# Antibody Fv mutations against a Herbiconiux single-strand DNA-binding protein

The target is a single-strand DNA-binding protein from Herbiconiux: MSTRTITGNLPADPEQITVGSIQITKFRVIENTGDYWRGEWVAHDTPTTHFVEARFELGQNALGSLNKGDAVIVIGAEHTKSWGDDTNRQYGRVLQAHHIGLDLARAKSGTTITTPN

Starting Fv, numbered sequentially along each chain: VH: DVQLQESGPSLVKPSQTLSLTCSVTGDVTYWTSRSWIRKFPGNRLEYMGFVYDPDNTYYNPSLKSRISITRDTSKNQYYLDLNSVTTEDTATYYCANGSFEYWGQGTLVTVSA VL: DIVLTQSPATLSVTPGNSVSLSCRASQSVSNFLHWYQQKSHESPRLLIKYQSKLASGIPSRFSGSGSGTDFTLSINSVETEDFGMYFCQQIRNEPYTFGGGTKLEIK

The predicted pose of the binder on its target:
């Protein structure tokens, strides 16, 4: 597991699932990444999608508080998960959130900013 | 935009297995859950269960072991199998996403001899 | 299972007037309650999520309020397209459950 801090916007509302006796909130965060080229920011062609899980009270707070379009900062531990059947198995990175905050760098004063991506 | 559409037989005989498909367009299906809900005659709605990636499912205990919800990621399709049906399983069946913002149009299934 | 009881079963209203629909839970669901509209031959349409948040594309004449076990859907100045069935749903505990519905009809 590696500790990571990510930022970006939710492309859809969070969802809840149950695993065993534990309720888990899942959501995606879209981060527009890029590089500086000759002093200018040049965005990558494909944004980075982060898959976030949140558990316990943090998960319930995220489920009730976050909406499509919200800008967030997430701090957590990242690990690899797999899914699918034996003939179509897929792999991806999942961030287990420890902290979730609204990203004020992208919010208007007194108004929640919704971005389309 | 996300679109969901249910398909399958409209008539099933008692004791057979009811099999329905939910086809999804415009969504990233391998990270989102899909739910099945049914509406009985008389406007009673029942949440049946979901499948979620990675391979996590939930089934309403009222359906016991009769229900199976599965997915095929390559086809963006989700499946409901309900075994050993009776006339009490006559209902309109819906699929919906995990936030319940998007629903299919529904498909009426009648269980009759 | 958490039982949701909706009242009244039928509510007759003249367009232009305001109404309130009740949903009562058998135990606290905190703010984990959704409201839906369903017209004849249509799928449910999400109106209010998490007690009071307006769903995307829903007119502002719809609002939700309440807490814990007692919830209200309010429709300010009912329009003719608002007639139909209204359901509440709790998403606090699995299995998620629905209320029995309130029919909103023209007086």

All structures and binding changes described here are computed predictions, not measurements.

## VH Tyr30Gly/VL Glu94Leu

In the starting design, VH Tyr30 in CDR-H1 packs against target Trp83, and VL Glu94 in CDR-L3 hydrogen-bonds to target Thr18. With both mutations, predicted affinity increases, and the variant becomes the current lead.

Gly30 only grazes the target, but VH Thr29 and Trp31 now engage Trp83, while Leu94 packs on Thr18. Contacts of VH Trp31 with target Val94 and VH Phe50 with target Ile17 are lost. Removing the ring may let CDR-H1 settle closer, although neither mutation is tested alone.

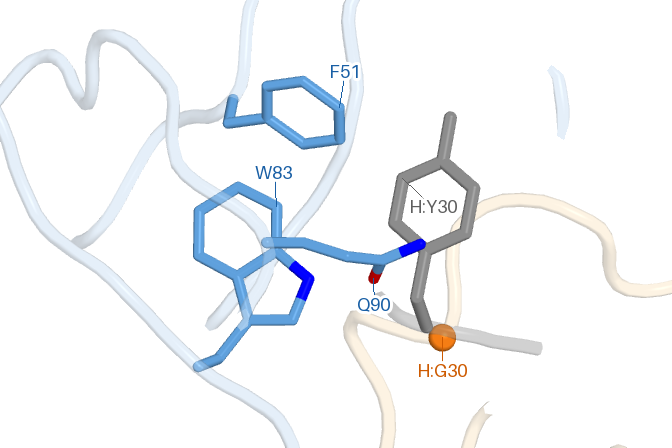
VH Tyr30Gly, with the old side chain in gray, the new residue in orange and target Phe51, Trp83 and Gln90 in blue. In every panel, a dashed line is a polar contact in that particular model; some don't hold up in repeat predictions, and the text doesn't count them.

## VH Asp53Tyr/Asn56Met

In CDR-H2, Asp53 rests on target Gly84, and Asn56 brushes target Ile17, Thr18 and Val19. Predicted binding is sharply reduced. The model cannot place the variant reliably; two larger side chains may crowd this loop.

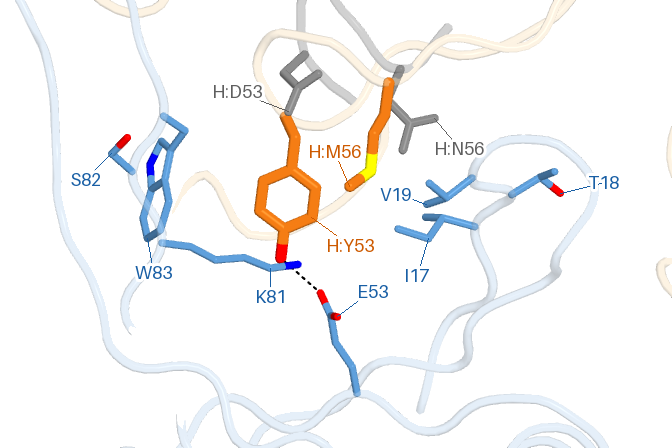
VH Asp53Tyr/Asn56Met near target Ile17, Thr18, Val19 and Trp83.

## VH Ser99Gly

Ser99 in CDR-H3 lies just within reach of target Pro14 and Glu15. The predicted effect of this single mutation is strongly negative, and no dependable pose emerges. Such light contacts do not explain the loss, so serine may help shape the short loop.

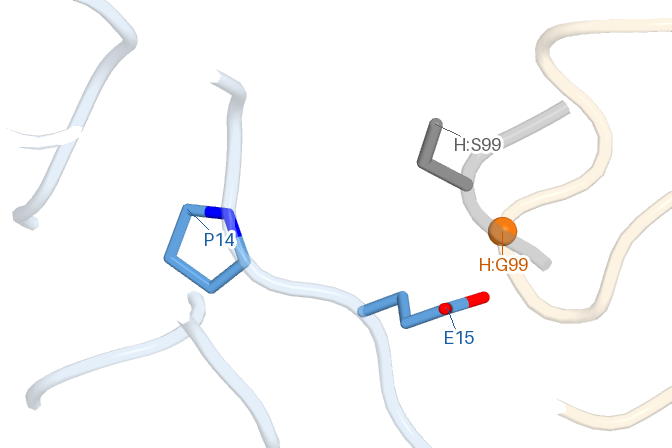
VH Ser99Gly beside target Pro14 and Glu15.

## VH Tyr52Met/VL Tyr96Phe

VH Tyr52 in CDR-H2 packs on target Ile17, Lys26 and Trp83 and hydrogen-bonds to Lys26. VL Tyr96 in CDR-L3 skims target Gln16. Predicted affinity is lower, and the binding mode is uncertain. Flexible methionine may fit poorly, or the VL hydroxyl may matter more than its contacts suggest.

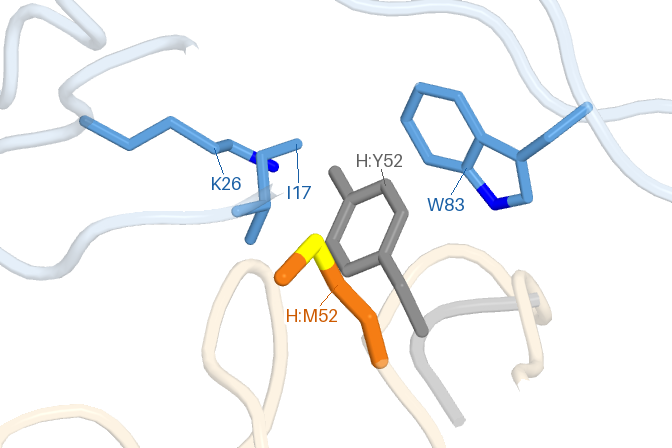
VH Tyr52Met with target Ile17, Lys26 and Trp83.

## VH Gly30Ala/Ser33Arg

Gly30 sits at the edge of target Trp83 and Gln90, while Ser33, also in CDR-H1, forms backbone and side-chain hydrogen bonds with target Glu15. By the model, this variant is much less likely to bind. Its pose is unresolved. Arginine complements glutamate in charge but may be too long for a site that fits serine, and alanine may also contribute.

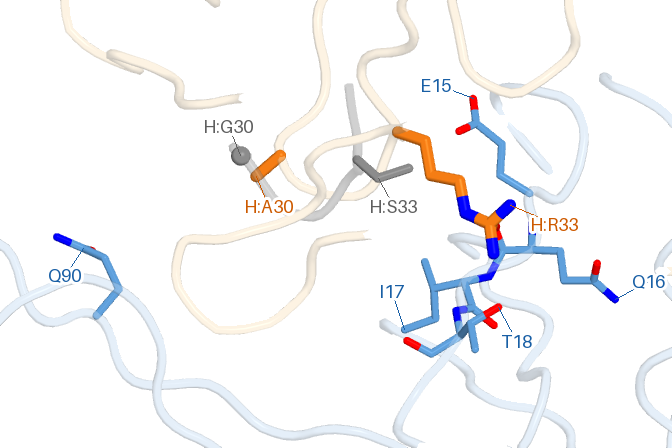
VH Gly30Ala/Ser33Arg near target Glu15, Gln16, Ile17 and Gln90.

## VH Trp31Phe/VL Lys53Gln

VH Trp31 lies across target Lys26, Phe27, Arg28, Phe51, Val52, Glu53 and Trp83. VL Lys53 in CDR-L2 hydrogen-bonds to the backbone of target Gly64. Predicted affinity decreases, with no trustworthy placement. Phenylalanine probably covers this broad patch less fully than tryptophan, though glutamine's share of the loss is unknown.

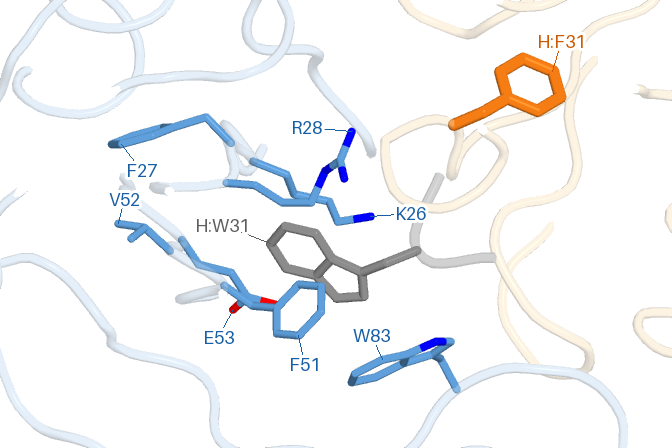
VH Trp31Phe laid onto the earlier design's pose, with target Lys26, Arg28, Phe51 and Trp83.

## VH Phe50His/Asp53Pro/Asn56Trp

In CDR-H2, Phe50 grazes target Thr18, Asp53 packs on target Gly84, and Asn56 lightly meets the target strand from Ile17 to Val19. Predicted affinity is far lower, and the model settles on no clear complex. Proline may distort the loop, tryptophan may crowd the strand, or histidine may be too polar.

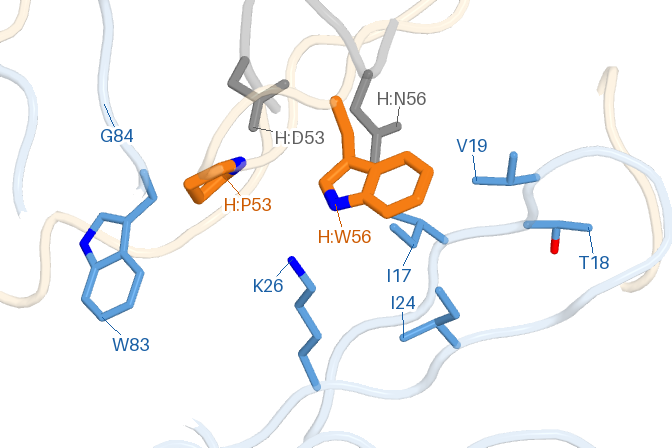
VH Asp53Pro/Asn56Trp near target Ile17, Val19, Trp83 and Gly84.

## VL Lys53Asn

Lys53 donates a hydrogen bond to the backbone of target Gly64, at the end of a short helix. Predicted binding is improved, and this variant takes over as the current lead.

Asn53 keeps that bond and adds one to target Asn67. Elsewhere, VH Thr32 trades its hydrogen bond with target Glu15 for packing. A short amide, able to donate and accept, appears well matched to this polar site.

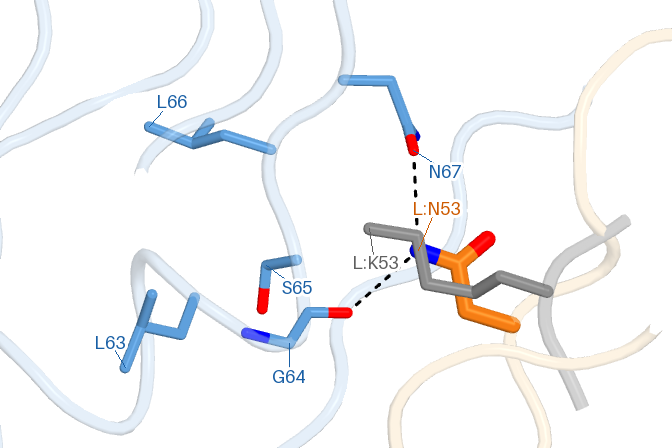
VL Lys53Asn with target Gly64, Ser65 and Asn67.

## VH Thr32Lys/VL Gln51Thr

VH Thr32 in CDR-H1 packs against target Glu15, whereas VL Gln51 in CDR-L2 has no lasting target contact. The predicted effect is strongly negative, leaving the pose in doubt. Lysine may be too long here and repelled by nearby target Lys26, although the VL mutation could also disturb its own loop.

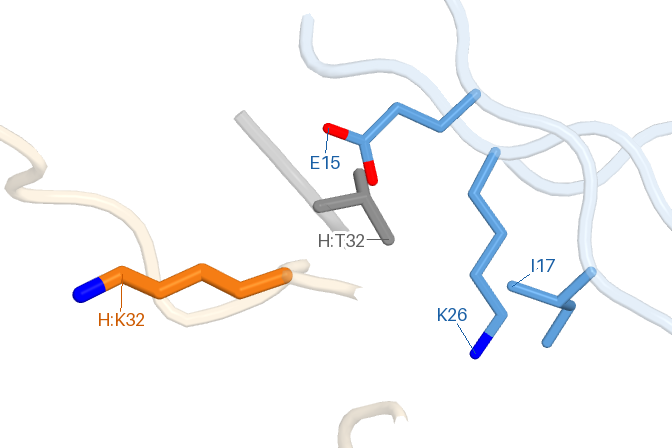
VH Thr32Lys near target Glu15, Ile17 and Lys26.

## VH Gly98Ser/VL Tyr50Phe/Ser52Thr

VH Gly98 in CDR-H3 brushes target Glu15. In CDR-L2, VL Tyr50 packs on target Leu63 and Gly64, and VL Ser52 makes no consistent contact. Predicted affinity decreases steeply, and no credible pose is found. Added bulk in CDR-H3 or loss of the tyrosine hydroxyl could be responsible.

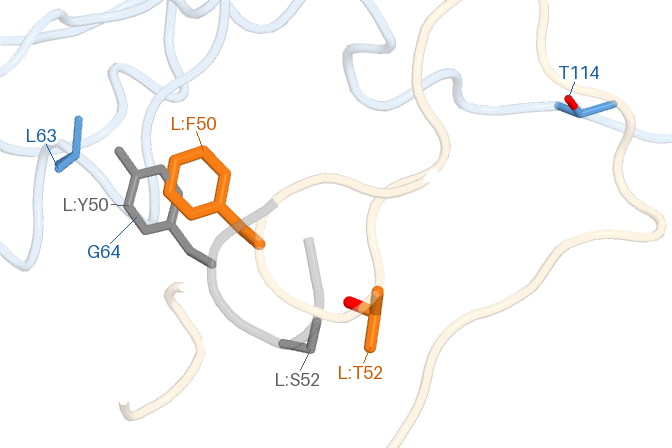
VL Tyr50Phe/Ser52Thr near target Leu63, Gly64 and Thr114.

## VH Thr32Ser/VL Arg92Tyr

VH Thr32 rests on target Glu15, and VL Arg92 in CDR-L3 hydrogen-bonds through its backbone to target Gln23. Predicted binding is essentially unchanged, so the current lead stays. Ser32 gains a hydrogen bond to Glu15, while Tyr92 has no stable target contact. The two effects may cancel, or both may be small.

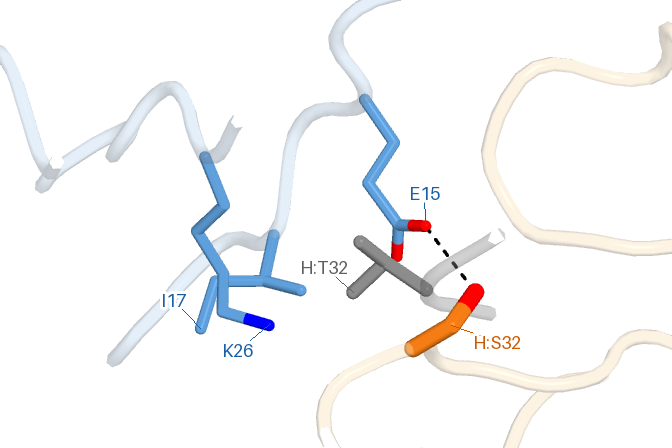
VH Thr32Ser beside target Glu15, Ile17 and Lys26.

## VH Tyr52Leu/VL Ile91Thr

VH Tyr52 packs on target Ile17 and Lys26, and VL Ile91 in CDR-L3 only skims target Gln16. Predicted affinity is higher, and both mutations carry forward in the current lead.

Leu52 retains Ile17 but gives up Lys26. Thr91 hydrogen-bonds to Gln16 through backbone and side chain, VL Tyr50 also bonds to Gln16, and VH Asn56 packs on target Val19. The polar network around Gln16 is a plausible source of the gain, though this step does not separate the mutations.

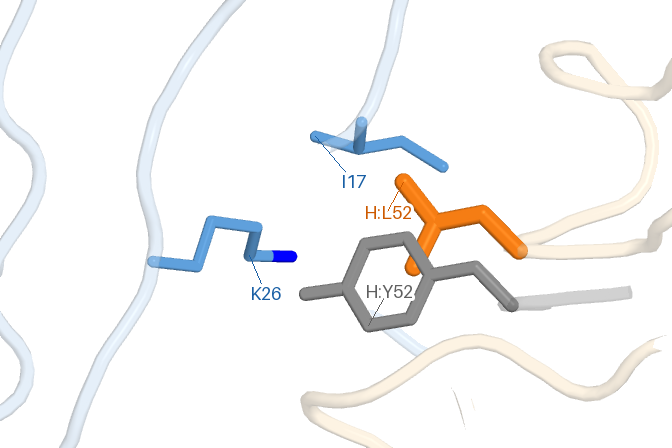
VH Tyr52Leu with target Ile17 and Lys26.

## VH Arg34Tyr/Asp55Arg/VL Asn31Phe

Neither VH Arg34 in CDR-H1 nor VH Asp55 in CDR-H2 holds a steady target contact. VL Asn31 in CDR-L1 packs on target Pro116. The variant is more likely to bind, by the model, and becomes the current lead.

Phe31 spreads over target Gln60, Thr114 and Pro116. Arg55 just reaches target Asp86, Tyr34 makes no persistent contact, and VH Thr73 loses its packing on target Asn88. Broader aromatic packing may drive the gain, perhaps helped by a positive charge near an acidic loop.

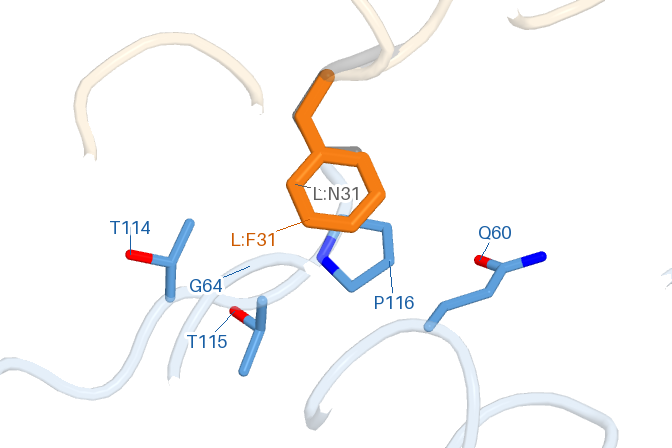
VL Asn31Phe with target Gln60, Thr114 and Pro116.

## VH Phe50Gly/Ser99Asn/VL Tyr50Phe

VH Phe50 now packs on target Ile17, and VH Ser99 on target Glu15. VL Tyr50 hydrogen-bonds to target Gln16 and packs on Gln16, Leu63 and Gly64. Predicted binding is greatly reduced.

Gly50 loses Ile17, Asn99 only grazes target Asp13 through Glu15, and VL Phe50 keeps Leu63 and Gly64 but loses Gln16. VH Thr29 also loses its bond to target Trp83. New contacts from VH Thr32 and Asp53 apparently cannot offset these losses.

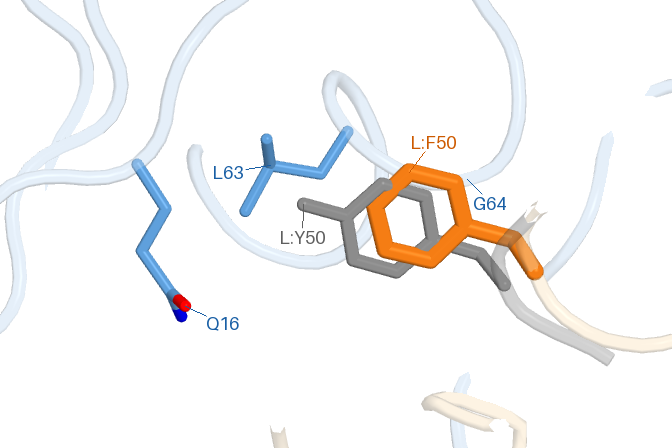
VL Tyr50Phe with target Gln16, Leu63 and Gly64.

## VH Ser99His/VL Phe32Leu

VH Ser99 sits against target Glu15, and VL Phe32 in CDR-L1 covers target Gln16, Gln23 and Gln60. Predicted affinity decreases.

His99 packs on target Asp13 instead, and Leu32 hardly reaches the glutamines. Hydrogen bonds from VL Tyr50 to Gln16 and VL Asn53 to target Gly64 disappear, as does VH Thr32 packing on Glu15. A flat ring probably suits the glutamine amides better than leucine, and histidine may shift the fit.

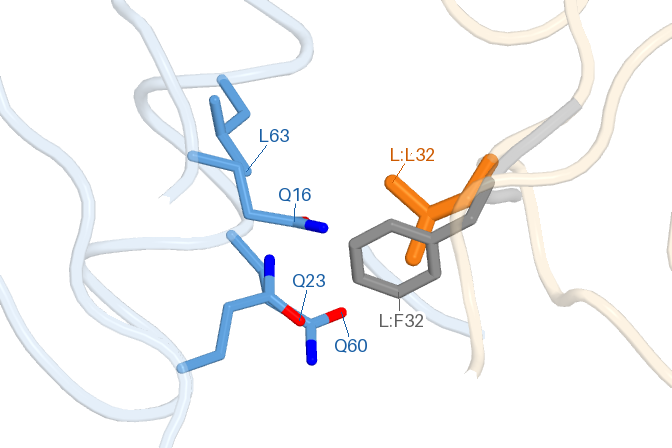
VL Phe32Leu with target Gln16, Gln23, Gln60 and Leu63.

## VH Phe50Leu/VL Leu94Trp

VH Phe50 and VL Leu94 pack on neighboring target residues, Ile17 and Thr18 respectively. The predicted effect is negative.

Neither replacement keeps a stable contact, and VH Leu52 also loses Ile17. VH Glu101 gains a bond to the target Asp13 backbone, and VL Asn53 packs on target Gly64. Hydrophobicity alone seems insufficient along this strand, where shape probably matters too.

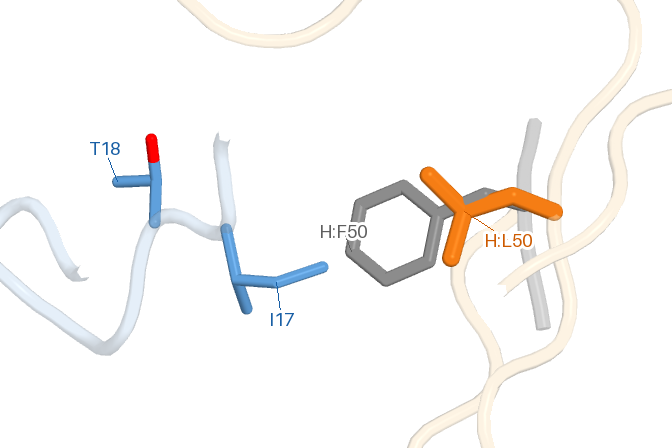
VH Phe50Leu beside target Ile17 and Thr18.

## The overall lead

The best design carries VH Tyr30Gly/Arg34Tyr/Tyr52Leu/Asp55Arg and VL Asn31Phe/Lys53Asn/Ile91Thr/Glu94Leu. Its predicted affinity is much higher than the starting design's, with moderate confidence in the modelled interface.

Final sequence: VH: DVQLQESGPSLVKPSQTLSLTCSVTGDVTGWTSYSWIRKFPGNRLEYMGFVLDPRNTYYNPSLKSRISITRDTSKNQYYLDLNSVTTEDTATYYCANGSFEYWGQGTLVTVSA VL: DIVLTQSPATLSVTPGNSVSLSCRASQSVSFFLHWYQQKSHESPRLLIKYQSNLASGIPSRFSGSGSGTDFTLSINSVETEDFGMYFCQQTRNLPYTFGGGTKLEIK

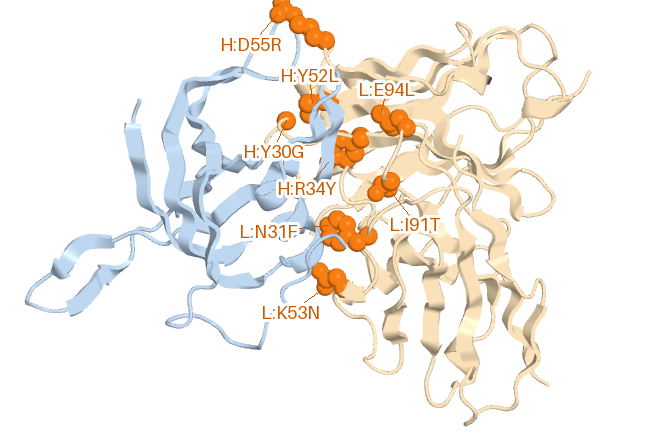
The whole final complex, with the target in pale blue, the Fv in pale orange and side chains that differ from the start as orange spheres.

## What the predictions favor

On VH, the predictions favor Trp31 across the target's Lys26, Arg28, Phe51 and Trp83 patch, with glycine at position 30. Target Glu15 suits small hydroxyl residues: serine or threonine at VH 32, and serine at VH 33 and 99. Target Ile17 and Thr18 take hydrophobic packing from VH Phe50, VH Leu52 and VL Leu94.

On VL, the predictions favor hydrogen bonds from Tyr50 and Thr91 to target Gln16, and from Asn53 to target Gly64 and Asn67. Aromatic rings at VL 31 and 32 cover the surface around target Gln60.

Changes to avoid include long basic residues at VH 32 or 33, bulky replacements at VH 53 and 56, and replacing VH Phe50, VH Ser99 or VL Tyr50. Only VL Lys53Asn and VH Ser99Gly are tested alone, so the other preferences are inferred from combined mutations.